Interviewer: The target is a DUF3572 domain-containing protein from an unclassified Bosea, possibly just one domain of it.

Its sequence is: MTERVVVRVVSAGQVDAAERLAITALGWISADIDRIGGFIDRTGIRADRIRQAAGSRDFLLGVLEHVMSDEEWLLMPFCAVSKASPREVCEARDVLASPYRIKHGSAENLVPKILPRRGFS

The starting design, a 91-residue minibinder, is: MNKLTKKEREKERAEEKFRVMLEIGMAVMEQAVKRGEINSEELEALKKRYEARLEKFAKEGNIDEEFLRKHLKELSDVYAELLEELKREKQ

Predicted structure:
Amino acid sequence: MTERVVVRVVSAGQVDAAERLAITALGWISADIDRIGGFIDRTGIRADRIRQAAGSRDFLLGVLEHVMSDEEWLLMPFCAVSKASPREVCEARDVLASPYRIKHGSAENLVPKILPRRGFS
Amino acid sequence: MNKLTKKEREKERAEEKFRVMLEIGMAVMEQAVKRGEINSEELEALKKRYEARLEKFAKEGNIDEEFLRKHLKELSDVYAELLEELKREKQ
């Protein structure tokens, strides 16, 4: 009975910053034919879907996951040009991956989902 | 459409990469509107300038991988340049 799910508490400002970093990464990918090719191959995205997808949290999460998938050829060069640290990219990815709640200064959202309040604890 | 030679497949792939680059540029500008960095009139002005600038490259010819390798960074930087110009004009 020890499995647990940690719900990350994030602010709207953290979500906004993470999405902006992902959009920046998306633009950076578009500047190089090999980065574009790798992105298309990994995601299967077609050009006519990109503008709608860019408003999607799941798509932007996929952009950051793509950048993080290759430290030498994607993550480190992206960090160099964007002035973000690898830790900041990782944090942004975690924010977008969160099954998230907007923070209200409360820790209640950190309760693991697999610890139900039924009468058998 | 139904039968593509190897050369035609390579060209179609390069053209798709070019279209992906164009749509990303548009997406970045549209997201700037949603986040309050520019307004919708500024968006339309940027889109017009972006498209006009990129059409010059597309009209010069053959969009293949060699063309993209030589020019793609400059083409994709257009939106960043236009955003910086707009920010200076607002000040």

Where does it sit?

Designer: On a largely helical surface. The binder's first helix lies across the target's hydrophobic Ile23, Leu26, Ile33, Ile36 and Ile50, with salt bridges to target Asp16, Glu19 and Arg51. Its third helix also reaches target Ile33. All structures and binding effects here are predicted by computation, not measured.

Interviewer: The first step makes the binder replacements V20A, L22A and F57H. What happens?

Designer: Predicted affinity rises, and this becomes the running best. In the binder's first helix, Val20 touches target Ile36, Ile40, Ala47 and Ile50, while Ala20 keeps only Ile36. Binder Lys17 gains target Gly37. Positions 22 and 57 have no steady target contact either way. The contacts don't explain the gain, and no single replacement can take credit.

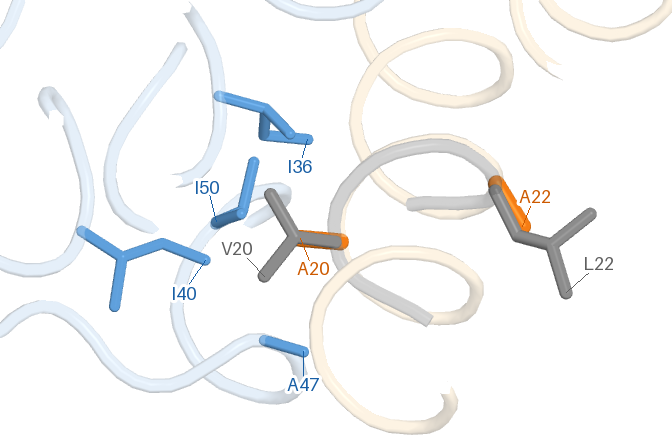
V20A and L22A with target Ile36, Ile40, Ala47 and Ile50; old side chains are gray, new ones orange and target residues blue. Throughout, dashed lines are the polar contacts of just the one model drawn; the text counts only contacts that most of the models share.

Interviewer: What about I24F, K47F and R69N?

Designer: Computed binding holds about level, so they aren't kept. Binder Phe24 retains target Leu26, Ser30 and Ile50 and adds Ile36 and Phe39. K47F removes a positive charge near target Arg51, but R69N gives up target Ile33 and a salt bridge to Asp34. Gains and losses may cancel.

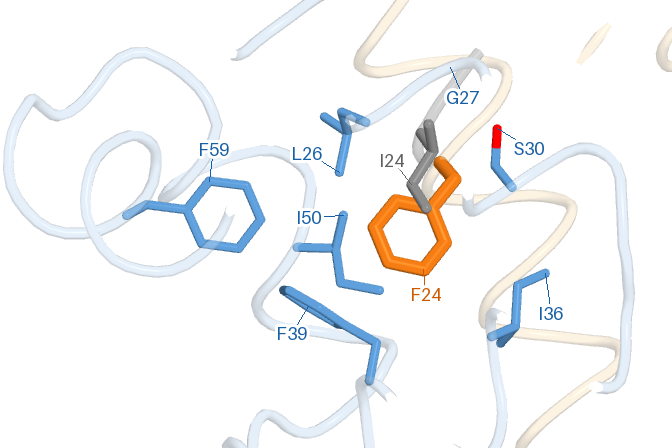
I24F with target Leu26, Ser30, Ile36, Phe39 and Ile50.

Interviewer: And K3N, E12A and I24M?

Designer: Predicted binding is far weaker. Binder Met24 adds target Ile29 and Phe39, while positions 3 and 12 stay off the interface. Binder Ala20 loses target Ile36. Flexible methionine may cost more to hold in place, but the contacts offer no clear cause.

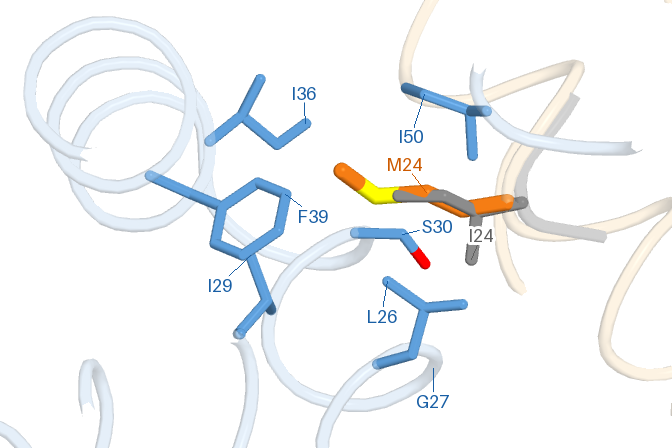
I24M with target Leu26, Ile29, Ser30, Phe39 and Ile50.

Interviewer: How do E16N, A20K and K73R fare?

Designer: Computed binding goes down sharply. The pose shifts, and binder positions 16 and 73 lose their faint contacts. Binder Lys20 reaches target Ile40, Arg46, Ala47 and Ile50 and hydrogen-bonds to Ile45's backbone. A positive charge among hydrophobic groups and beside an arginine could be costly.

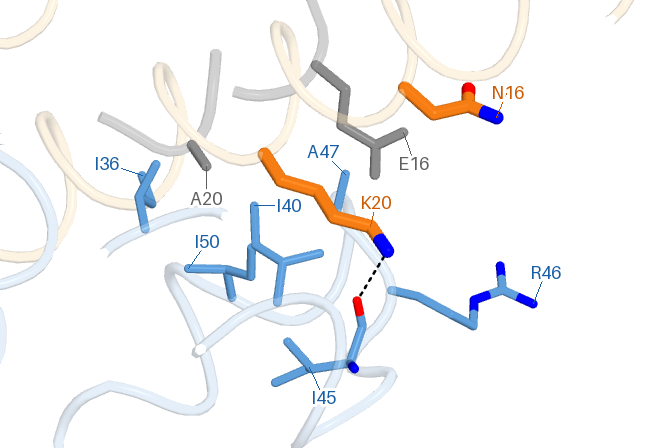
A20K and E16N with target Ile40, Ile45, Arg46, Ala47 and Ile50.

Interviewer: What does L68A do alone?

Designer: Predicted binding is stronger, making this the running best, with the first step's replacements still in place. Leu68, in the binder's third helix, rests against target Ile33, whereas Ala68 has no steady contact. The pose shifts: binder Phe18 takes up Ile33, binder Arg19 meets target Ala47, and binder Glu16 forms a salt bridge with target Arg46. Removing bulk may let the binder settle more favorably.

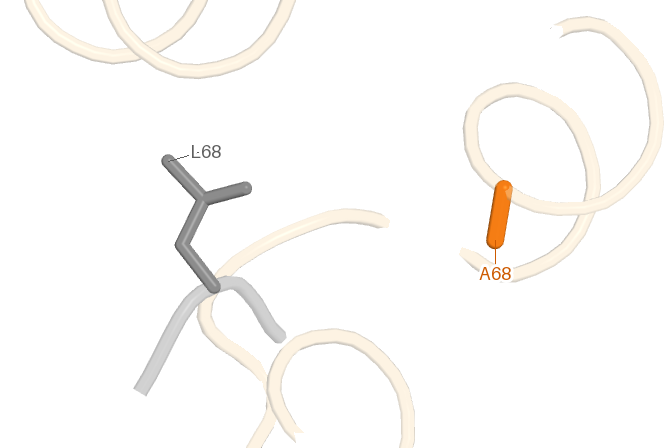
L68A, with the old binder laid onto the new pose and no target residue close enough to draw.

Interviewer: What about F18L?

Designer: Predicted affinity hardly moves, so Phe18 stays. Binder Leu18 no longer reaches target Ile33, and the salt bridge to target Arg46 goes. Binder Arg53 gains hydrogen bonds to target Ser30 and Gly27's backbone, which may compensate.

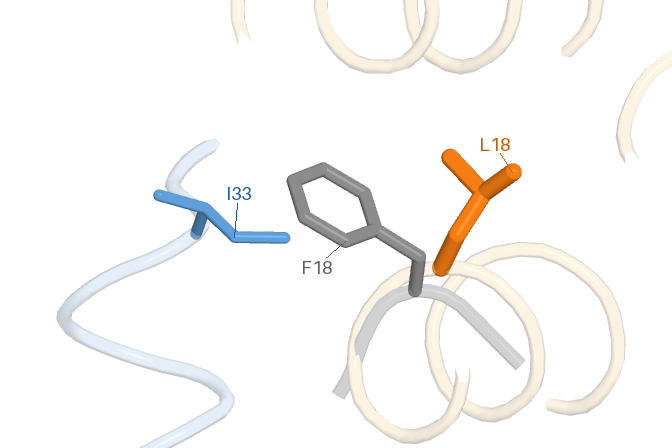
F18L with target Ile33.

Interviewer: And M26Q, R35M and E37V together?

Designer: Computed binding is about the same, and none is kept. Binder Gln26 adds a hydrogen bond to target Arg51. Met35 trades salt bridges with target Asp16 and Glu19 for packing on Glu19 and Arg20. Val37, in a binder loop, loses a salt bridge to Arg20 but removes a negative charge near Asp16 and touches target Phe120. This edge seems to tolerate some nonpolar side chains.

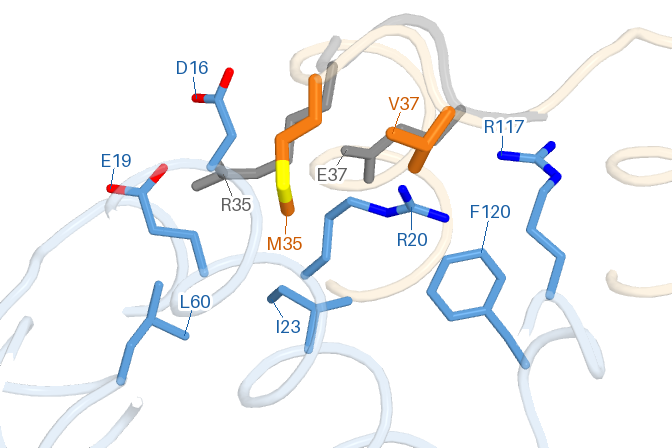
R35M and E37V with target Asp16, Glu19, Arg20, Ile23 and Phe120.

Interviewer: What does K17R do?

Designer: It leaves predicted affinity essentially unchanged. Binder Arg17 keeps target Ile33 and Gly37, loses Ile36 and forms a salt bridge with Asp41. Elsewhere, binder Glu42 loses its bridge to target Arg117. Both lysine and arginine offer a greasy stem with a charged tip, which may make them interchangeable here.

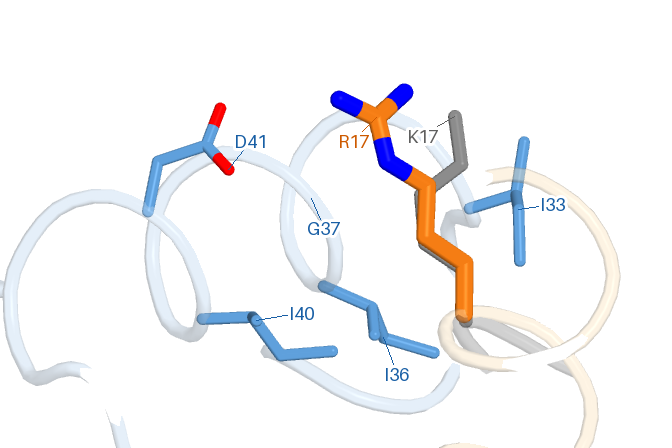
K17R with target Ile33, Ile36, Gly37 and Asp41.

Interviewer: And Q31E?

Designer: Computed binding stays level. Like glutamine, binder Glu31 lies against target Ile23 and Ala54, and it adds a hydrogen bond to Gly55's backbone. The bridge to target Arg46 disappears, and the new bond brings no net benefit.

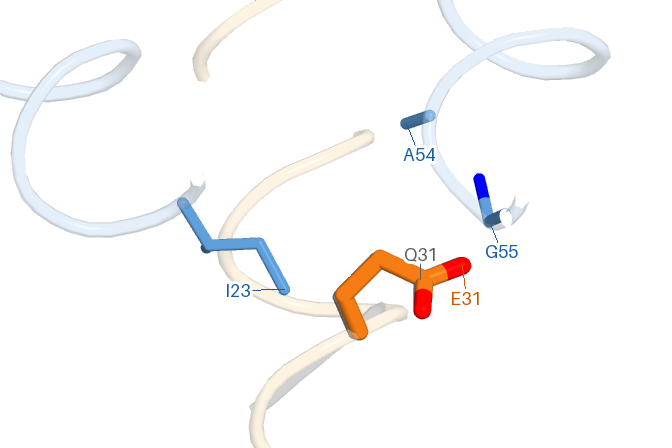
Q31E with target Ile23, Ala54 and Gly55.

Interviewer: How about Q31L, E37W and R53I?

Designer: Predicted affinity falls steeply. Binder Leu31 adds target Gly55, and Trp37 spreads over target Asp16, Glu19, Arg20 and Ile23, swapping a salt bridge for a hydrogen bond. In the binder's second helix, Ile53 loses arginine's contact with target Ala31 and its hydrogen bond to Ser121's backbone. The pose shifts, perhaps because of tryptophan's bulk or that lost anchor.

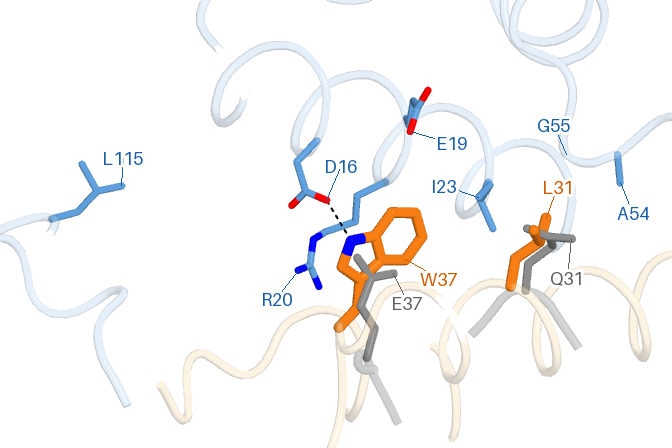
E37W and Q31L with target Asp16, Glu19, Arg20, Ile23, Ala54 and Gly55.

Interviewer: What follows from K17V, A27D and Y50H?

Designer: Much weaker predicted binding. Binder Val17 loses target Gly37, and His50 lacks tyrosine's contact with target Ser121. Where binder Ala27 sits against target Arg51, Asp27 touches Ala54 instead and forms no salt bridge. An unpaired charge at the interface may be costly, though all three could contribute.

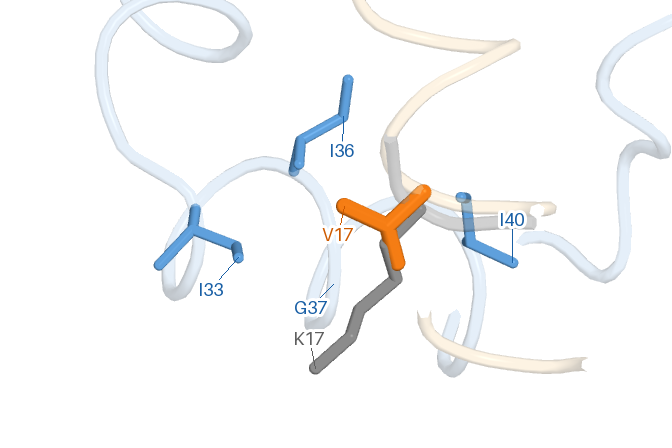
K17V with target Ile33, Ile36, Gly37 and Ile40.

Interviewer: And K17M, F18D and R53W?

Designer: Computed binding goes down a long way. Binder Met17 keeps lysine's contacts, but Asp18 only grazes target Ile33, a poor partner for a charge. Binder Trp53 covers target Ala31, Asp32, Ile33 and Ile36 yet loses the Ser121 hydrogen bond. Since F18L is tolerated, losing the ring alone probably isn't the cause.

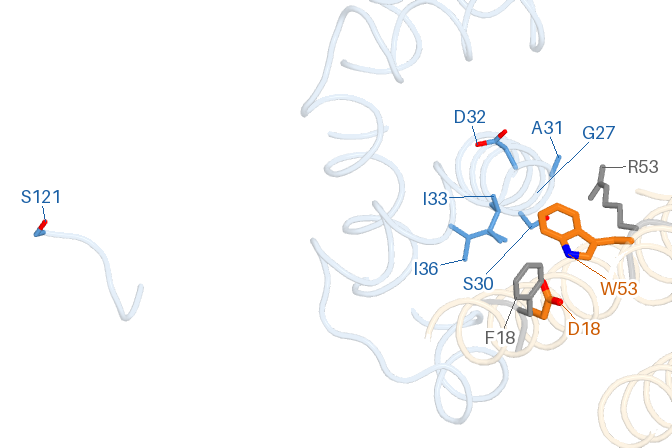
R53W and F18D with target Ala31, Asp32, Ile33, Ile36 and Ser121.

Interviewer: What does A20Y do?

Designer: Predicted affinity barely changes, so alanine stays. Binder Ala20 touches only target Ala47 in this pose. Tyr20 adds Ile40, Ile45, Arg46 and Ile50, with hydrogen bonds to the backbones of Ile45 and Ala47. Binder Glu16, however, loses its bonds to Arg46 and Ala47. There is apparently room for bulk, so size alone is unlikely to explain the result with lysine.

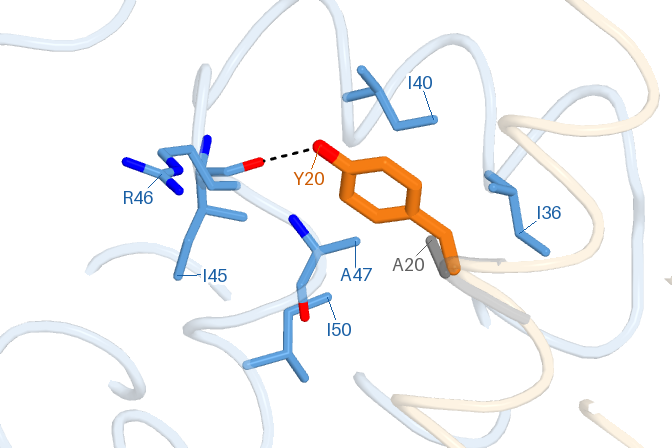
A20Y with target Ile40, Ile45, Arg46, Ala47 and Ile50.

Interviewer: What about I24V, Y50F and R53K?

Designer: They make little difference to computed binding. Binder Val24 keeps isoleucine's partners, and Phe50 moves from target Ser121 to Gly27. Binder Lys53 holds target Ala31 without the Ser121 hydrogen bond. That bond therefore looks dispensable, and a long, positive side chain may matter more.

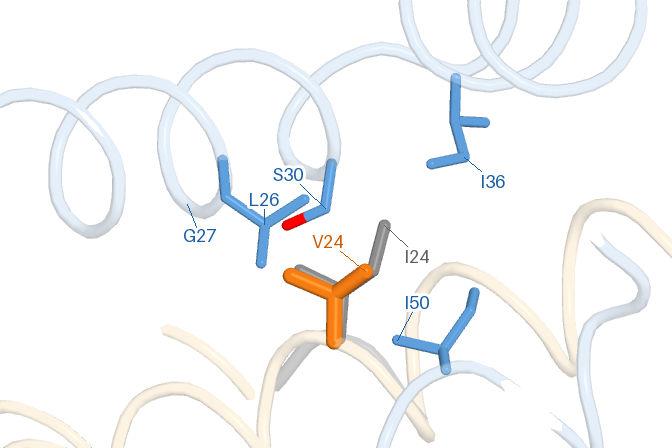
I24V with target Leu26, Ser30 and Ile50.

Interviewer: And M26D?

Designer: Predicted binding is neither stronger nor weaker to any real degree. Binder Asp26 lies against target Arg51, as methionine does, without forming a salt bridge. Placing opposite charges close together doesn't guarantee a gain.

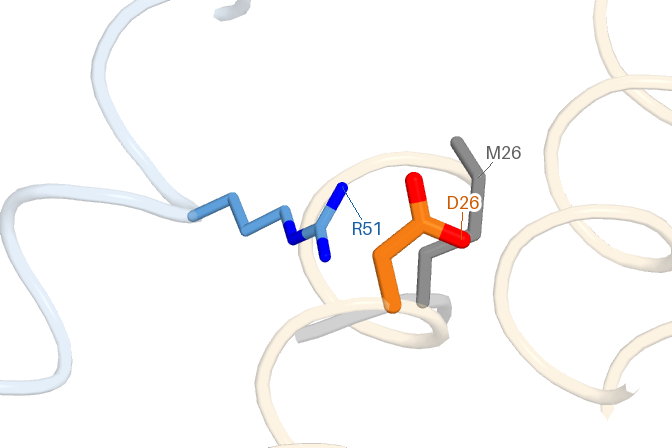
M26D with target Arg51.

Interviewer: How do R35L, R53E and E74D fare?

Designer: Predicted affinity falls. Binder Leu35 gives up target Ile23 and the salt bridges to Asp16 and Glu19, touching Arg20 instead. Binder Glu53 only brushes target Ala31, and position 74 stays off the interface. Losing those bridges is tolerated with Met35, so I suspect the charge reversal at 53, though it isn't isolated.

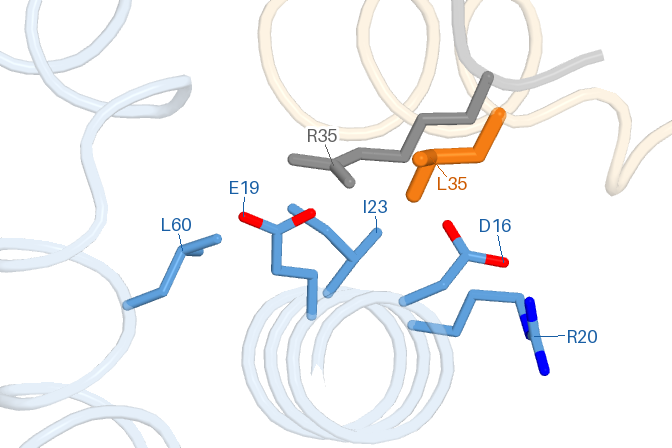
R35L with target Asp16, Glu19, Arg20 and Ile23.

Interviewer: Which design is best overall?

Designer: The one carrying V20A, L22A, F57H and L68A. Its predicted binding is far stronger than the starting design's, and its modelled interface is confident.

Its sequence is: MNKLTKKEREKERAEEKFRAMAEIGMAVMEQAVKRGEINSEELEALKKRYEARLEKHAKEGNIDEEFARKHLKELSDVYAELLEELKREKQ

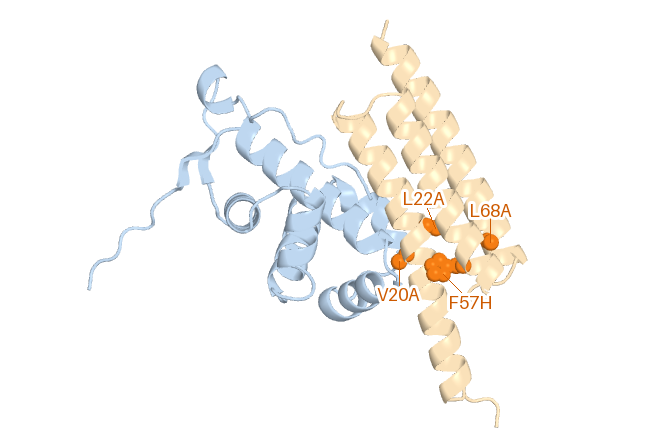
The final complex, with the target pale blue, the binder pale orange and side chains that differ from the start as orange spheres.

Interviewer: What does this target want from a binder?

Designer: The predictions favor a first helix that covers the hydrophobic surface. Binder position 24 suits isoleucine, and seemingly valine or phenylalanine, against target Leu26 and Ile50. Binder Val28 lies against target Ile23 and Phe120. Position 17 takes lysine or arginine beside target Ile33, position 18 a hydrophobic residue, and position 20 alanine or tyrosine. Around them, binder Glu30 pairs with target Arg51, and binder Arg35 with target Asp16 and Glu19.

On the other binder helices, the predictions favor arginine or lysine at 53, tyrosine or phenylalanine at 50, and alanine over leucine at 68, the only gain traced to one replacement.

They caution against charges at binder positions 18, 20 and 27, methionine at 24, tryptophan at 37 and losing the positive charge at 53, although each warning comes from a combined step. Extra contacts alone are no assurance of stronger predicted binding.